Design review of a nanobody against a DUF1971 protein

A histidine in a loop just beyond a short helix marks this site on the DUF1971 domain-containing protein from Sphingomonadales. All structures and binding effects described here are computer predictions, not laboratory measurements.

Target: MTEPYKSTPEFDQDSLPDALRKAHSTKEGVWGLLVVGKGAVRLVFHEPRREVSVRPGQPAVIPPQAVHHVETDGPMLMHVEFHTHDPSSAAG

Starting nanobody: EVQLVESGGGLVQAGGSLRLSCAASGFTVDDEQMTWYRQAPGKEREWVAAIFYGGRTAYADSVKGRFTISRDNSKNTVYLQMNSLKPEDTAVYYCNVLEIDEHGKLTEYWGQGTQVTVSS

Predicted structure:
Amino acid sequence: MTEPYKSTPEFDQDSLPDALRKAHSTKEGVWGLLVVGKGAVRLVFHEPRREVSVRPGQPAVIPPQAVHHVETDGPMLMHVEFHTHDPSSAAG
Amino acid sequence: EVQLVESGGGLVQAGGSLRLSCAASGFTVDDEQMTWYRQAPGKEREWVAAIFYGGRTAYADSVKGRFTISRDNSKNTVYLQMNSLKPEDTAVYYCNVLEIDEHGKLTEYWGQGTQVTVSS
Repeated sequence: MTEPYKSTPEFDQDSLPDALRKAHSTKEGVWGLLVVGKGAVRLVFHEPRREVSVRPGQPAVIPPQAVHHVETDGPMLMHVEFHTHDPSSAAG
Repeated sequence: EVQLVESGGGLVQAGGSLRLSCAASGFTVDDEQMTWYRQAPGKEREWVAAIFYGGRTAYADSVKGRFTISRDNSKNTVYLQMNSLKPEDTAVYYCNVLEIDEHGKLTEYWGQGTQVTVSS
């Protein structure tokens, strides 16, 4: 269980910023963790192209520098946590 | 304090080229994700191209191979080189920066836009 060094505010289907809807990438060495509190989102990685459905209790890891975006398909609540290490490796 | 000023738009014939500039102040362009969007009258804003940390770039399918995003850190400026322009490229082009502060708050800043008109 690692703790993030910072986290975004909570977003809903209306407040999700355009950059996250279209294309975003974290800095070198920065891992994202997409956490859904309500509903579901689709996390889409651009290269190689793959999609991940993210639901409550099943957070998704965003590796450093991976170009991605988030698609919404109805009401949802999410936030992104920022880590300096792979958060899945410490989850156990 | 963050400001973005687009320039370089104009009227050009199909097949022509333009280079748009986005002069930034209040931050260093090398430190942030920078994006070009465009919006034609009566349409939703369309994502065009982005340049990320480390210089990686991404493009919308409609502009791949014709447009190139780049930056010049010495001038704190991001460019969009637009080649082989088509009438459907006609739009106001906007520069955008995404800033994530030390607390995780995301803020997007926008320029005023520069008009590109491509005649057939």

Numbering runs sequentially along each chain, not by an antibody scheme. The histidine is target H24, in the loop from K22 to K27, which faces the binder's CDR1, CDR2 and framework W47. CDR3 covers the helix from D18 to L20 and reaches target K6, F11 and F82. Every swap is in the binder, and each mutant is compared with the template, the best design so far.

1. The first mutant swaps Q to E at position 33 in CDR1 and R to I at position 56 in CDR2. Q33 lies against target H24 and hydrogen-bonds to the A23 and S25 backbone, while R56 grazes target Q65 and V67. It ranks far lower, with no reliable binding pose. Glutamate cannot donate hydrogen bonds as glutamine does, which may matter in this setting.

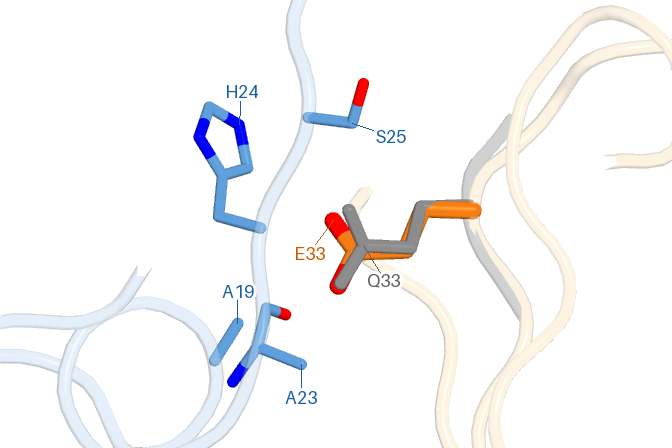
Q to E at position 33, overlaid on the template pose near target A23, H24 and S25, with the old side chain gray, the new one orange and target residues blue. Throughout, dashed lines are the polar contacts of just the one model drawn; some don't hold up in repeat predictions, and the text doesn't count them.

2. In CDR3, G to L at position 104 accompanies L to E at position 106. G104 skims target K6 through P9, and L106 nestles among target T8, F11, P17 and L20. Predicted affinity is much lower, and no convincing complex forms. Placing a charge in that largely nonpolar patch is a likely cost.

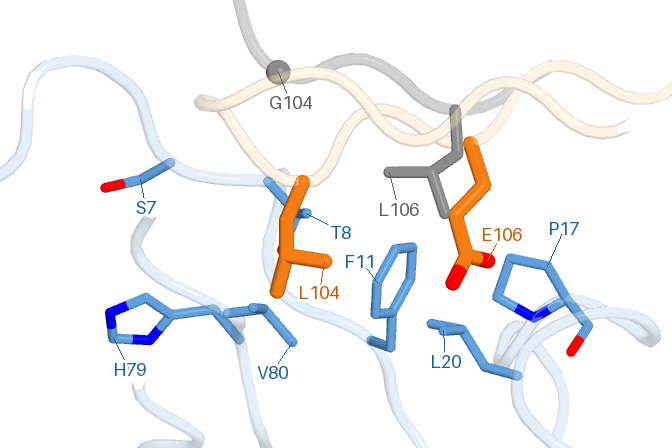
L to E at position 106 and G to L at position 104, overlaid on the template pose near target T8, F11, P17 and L20.

3. This mutant pairs Y to K at position 53 with E to H at position 108. Y53 rests on target K27, and E108 hydrogen-bonds to the target's D18 and A19 backbone despite the nearby negative charge of D18. It scores far below the template, and its placement is uncertain. Lysine may repel target K27, while histidine may fail to keep the backbone bonds.

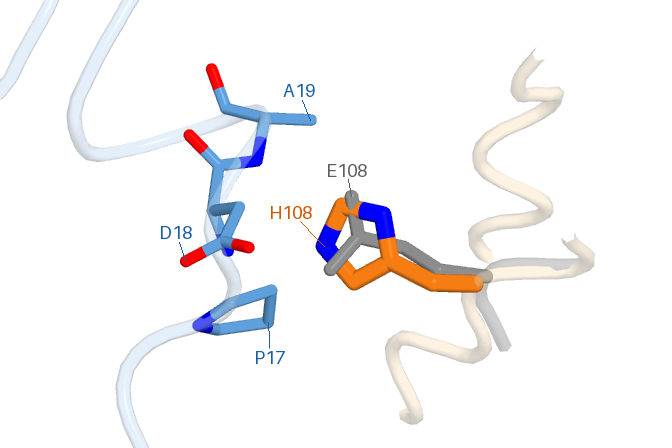
E to H at position 108, overlaid on the template pose beside target P17, D18 and A19.

4. Next come I to P at position 100, which touches target F82, and E to D at position 108, which caps the target helix at D18 and A19. The modelled interface deteriorates sharply, leaving no dependable pose. Proline may distort CDR3, and aspartate may fall short of the helix backbone while keeping the same charge.

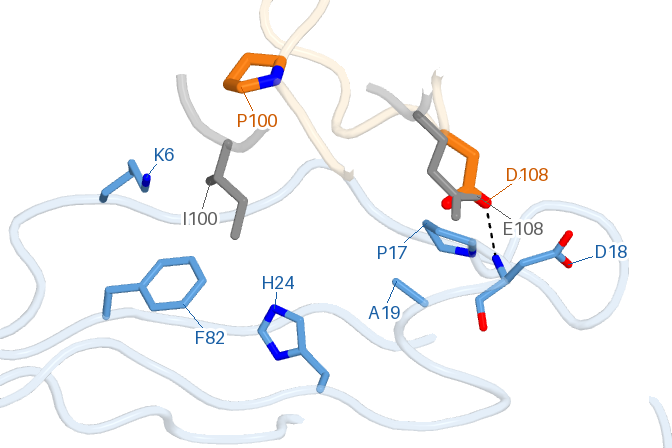
E to D at position 108 and I to P at position 100, with target D18, A19 and F82.

5. Q to E at position 33, beside target H24, returns with H to P at position 103, which brushes target K6 and S7. The mutant is expected to be a much weaker binder. No trustworthy pose emerges, so the contacts cannot separate the added charge from a stiffened CDR3.

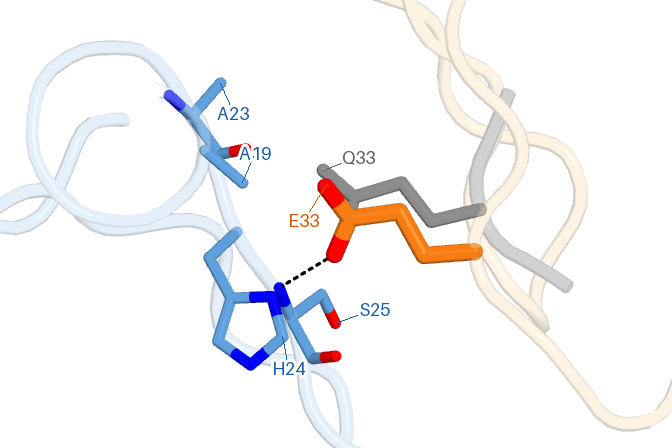
Q to E at position 33, with target A19, A23, H24 and S25.

6. The swaps are F to Y at position 52 and G to S at position 104. F52 spreads across target A23, H24, S25 and V67, while G104 lightly meets K6 through P9. This mutant ranks far lower and cannot be placed reliably. Each swap adds a hydroxyl, perhaps where there is little room for one.

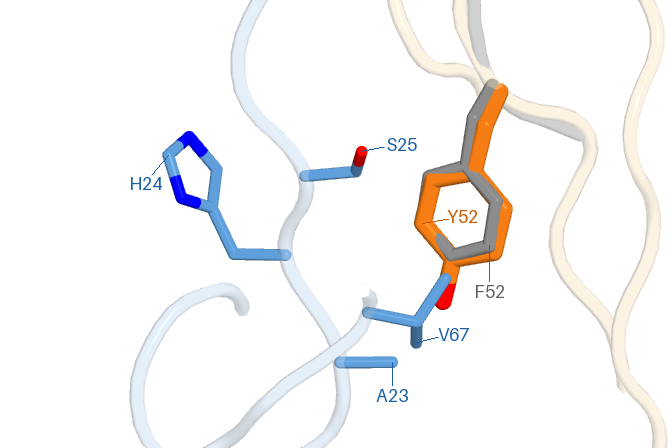
F to Y at position 52, overlaid on the template pose near target A23, H24, S25 and V67.

7. This mutant combines D to W at position 31, E to W at position 102 and G to F at position 104. The old residues make only glancing contact, D31 with target K27 and the others around target K6. Predicted affinity is far lower, with no settled pose. Large rings may crowd these edges, and the lost acids may have complemented the target's lysines.

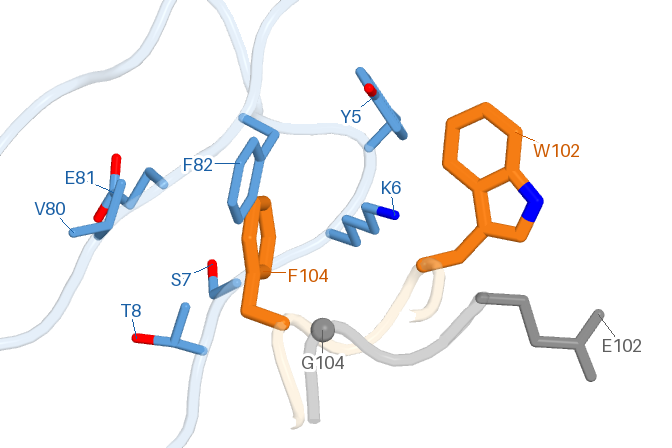
G to F at position 104 and E to W at position 102, overlaid on the template pose near target K6, S7, T8 and F82.

8. Here Q to E at position 33, which bonds to the target's histidine loop, joins H to Y at position 103, on the fringe of target K6 and S7. The result scores far below the starting design, again without a credible pose. Glutamate 33 has fared poorly with different partners, suggesting that it fits badly in this template.

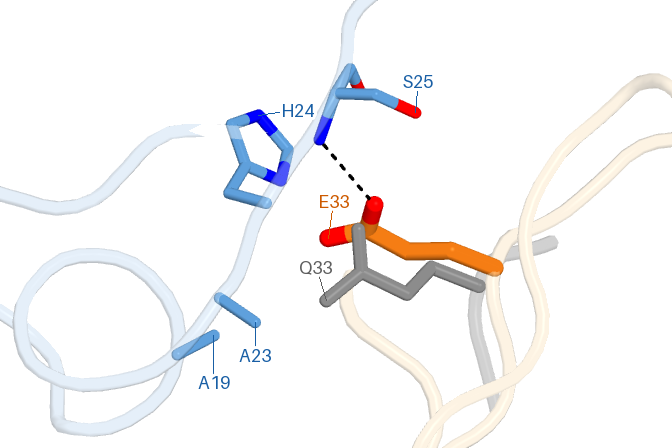
Q to E at position 33, shown beside target A23, H24 and S25.

9. F to L at position 52 is paired with L to F at position 98. F52 covers target A23 through S25 and V67, and L98 touches target A19 and H24. The modelled interface improves, making this the new template. L52 retains only V67, F98 keeps both partners, and binder I100 gains a backbone hydrogen bond to target K6. Binder Q33 loses its bond to A23, R45 its salt bridge to D18, and L106 its contact with T8. Shifting bulk from CDR2 to CDR3 may seat the nanobody better, though neither swap is tested alone.

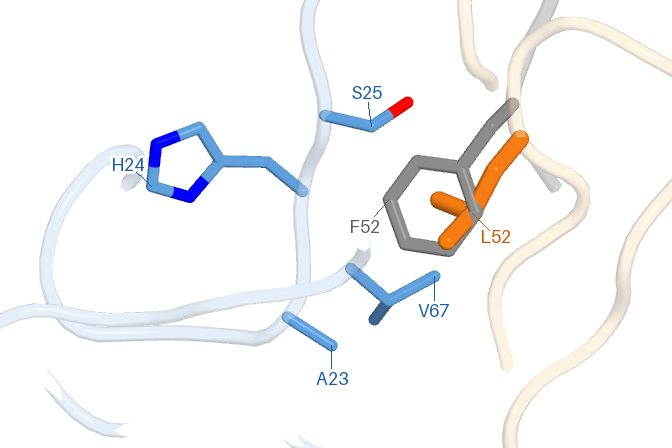
F to L at position 52, with target A23, H24, S25 and V67.

10. The next swaps are Q to Y at position 33 and L to V at position 106. Q33 now meets target H24 and the S25 backbone, and L106 touches target P17, A19 and L20. The mutant ranks far lower, and the pose shifts. Y33 contacts target A19 and H24 and bonds to the A23 backbone, while V106 moves to T8 and F11. Binder F98 trades H24 for P17, and W47 loses A23. The tyrosine may be too bulky for this spot.

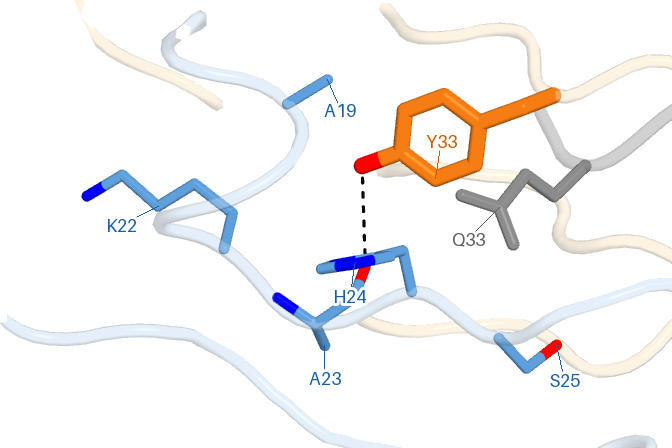
Q to Y at position 33, with target A19, A23, H24 and S25.

11. Q to E at position 33, against target H24 and S25, comes with L to I at position 106, against target P17, A19 and L20. Predicted affinity is higher, and both swaps enter the template. E33 keeps the H24 contact and S25 backbone bond and adds a bond to the S25 side chain. I106 sits on target F11, P17 and L20, and binder R56 reaches V67. Given the earlier results, glutamate seems to depend on its surroundings, perhaps L52 and F98, although isoleucine could account for the gain.

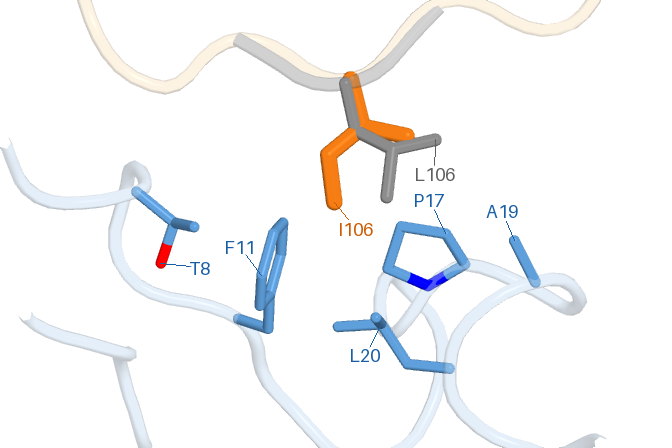
L to I at position 106, with target F11, P17, A19 and L20.

12. CDR3 receives E to Y at position 99, K to R at position 105 and I to P at position 106. E99 has no lasting target contact, K105 grazes target P9, and I106 lies on target F11, P17 and L20. This mutant is expected to be a much stronger binder and becomes the template. P106 fits against target P9, F11 and P17, while Y99 and R105 add no contacts. Binder F98 gains P17 and L20, I100 gains T8, and R56 leaves V67. Proline may hold the loop in a favorable shape, but the other swaps could also contribute.

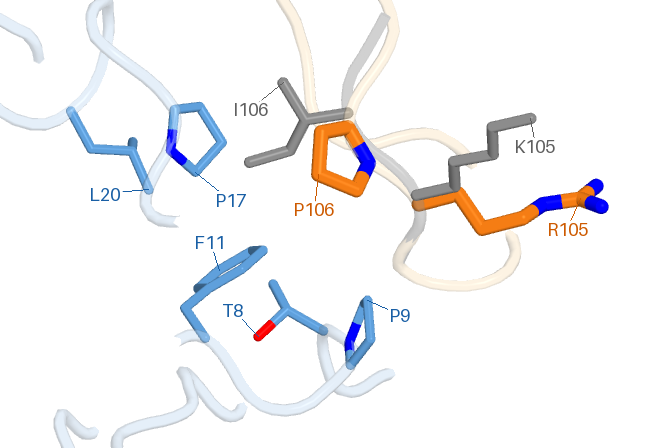
I to P at position 106 and K to R at position 105, with target P9, F11 and P17.

13. In CDR2, L to G at position 52 accompanies Y to F at position 53. L52 now touches target A23, H24 and V67, and Y53 lies along target S25, T26 and K27. The mutant scores far below the template and has no reliable pose. Glycine probably leaves a cavity and loosens the loop, and the missing tyrosine hydroxyl may also matter.

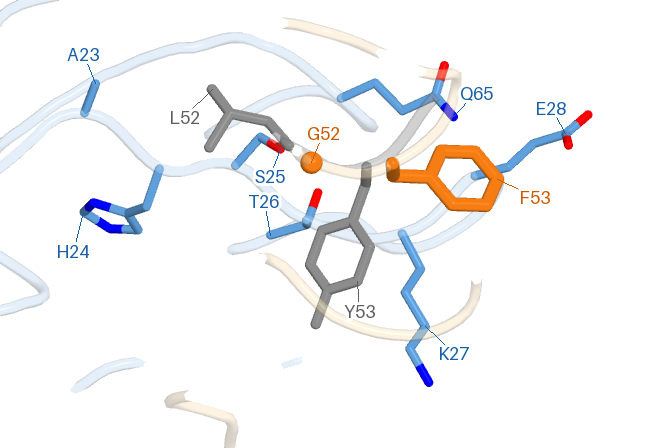
Y to F at position 53 and L to G at position 52, overlaid on the template pose near target A23 through K27.

14. This mutant swaps Y to Q at position 53, G to S at position 54 and E to Y at position 102. Y53 covers target S25 through K27, while G54 and E102 brush target Q65 and K6, respectively. The modelled interface deteriorates greatly. Q53 bonds to target S25 and keeps K27, and the other new residues stay peripheral. Binder E33 exchanges its S25 side-chain bond for one to H24, W47 loses A23, and Y37 bonds to D18. The new polar contacts apparently cannot replace the lost packing.

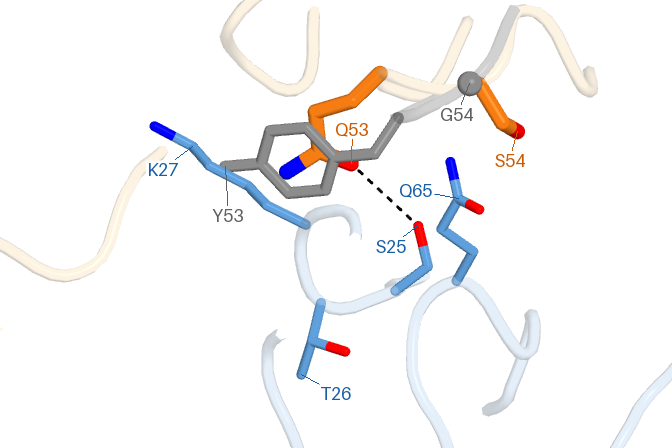
Y to Q at position 53 and G to S at position 54, with target S25, K27 and Q65.

15. Y to L at position 53, alongside target S25 through K27, is combined with D to E at position 101, whose backbone bonds to target K6. Predicted affinity is much lower. E101 keeps that bond, but L53 touches only T26 and K27. Binder E32 loses its salt bridge to K27, and E33 again turns from the S25 side chain to H24. Tyrosine may help hold this polar network together.

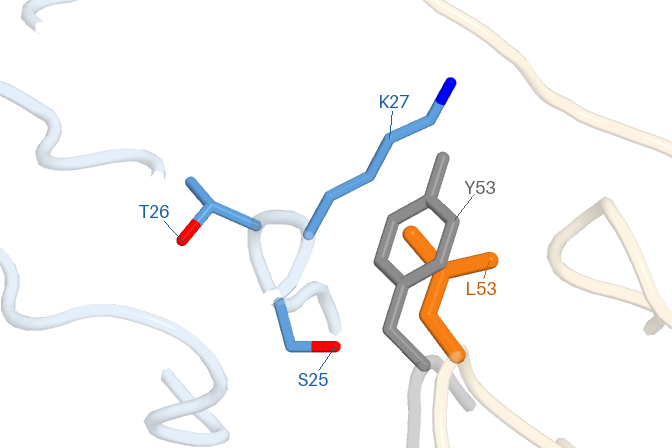
Y to L at position 53, with target S25, T26 and K27.

16. The swaps here are F to Y at position 98, set against target P17, A19 and L20, and G to D at position 104, skimming target K6 through P9. The mutant ranks far lower. Y98 keeps only P17, while D104 contacts K6 and S7 and bonds to the S7 backbone. Binder R45 regains its salt bridge to D18, but I100 loses F82, D101 its bond to K6, and P106 loses F11. A hydroxyl in the nonpolar patch, a side chain at 104, or both may displace CDR3.

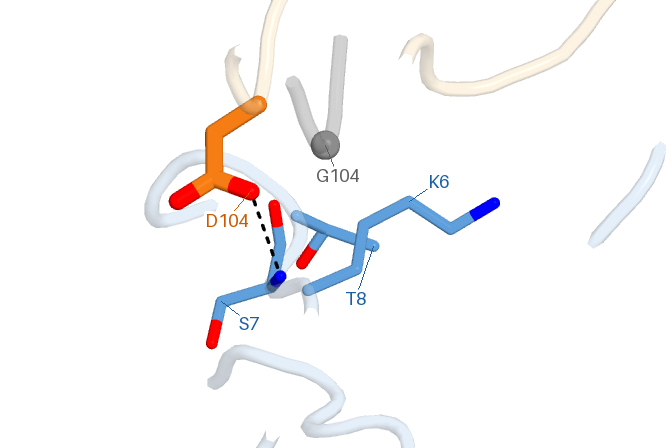
G to D at position 104, with target K6, S7 and T8.

The best design is mutant 12, which carries E33, L52, F98, Y99, R105 and P106. It ranks far higher than the start, and its interface is predicted with confidence.

Final nanobody: EVQLVESGGGLVQAGGSLRLSCAASGFTVDDEEMTWYRQAPGKEREWVAAILYGGRTAYADSVKGRFTISRDNSKNTVYLQMNSLKPEDTAVYYCNVFYIDEHGRPTEYWGQGTQVTVSS

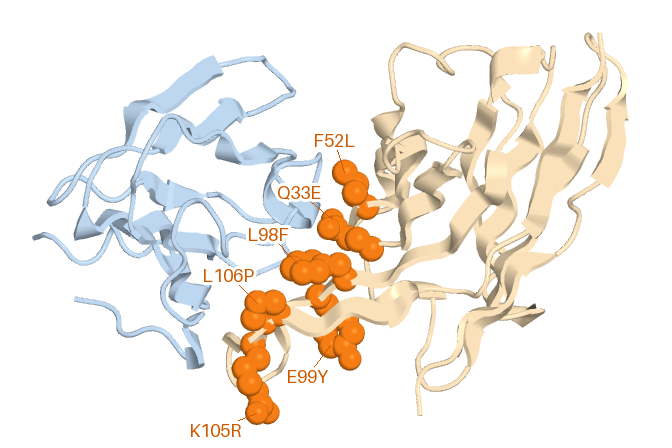
The final complex, with the target pale blue, the binder pale orange and side chains that differ from the start as orange spheres.

The predictions favor nonpolar CDR3 residues on the target's hydrophobic patch: F98 on P17, A19 and L20, P106 on P9, F11 and P17, and I100 on T8 and F82. The backbone of binder positions 100 and 101 should stay within bonding reach of target K6. Along the histidine loop, they favor W47 on K22 and A23, a medium-sized hydrophobe at 52 and tyrosine at 53. Binder E32 pairs with target K27, and glutamate at 33 bonds to S25, though it appears in a higher-ranking design only alongside L52, F98 and a swap at 106.

The models argue against charge at 106, tyrosine at 33, 52 or 98, glycine at 52, and replacing Y53, G104 or E108. Each warning is tentative because the swaps always come in groups. Extra polar contacts at the rim do not appear to repay lost packing at the center.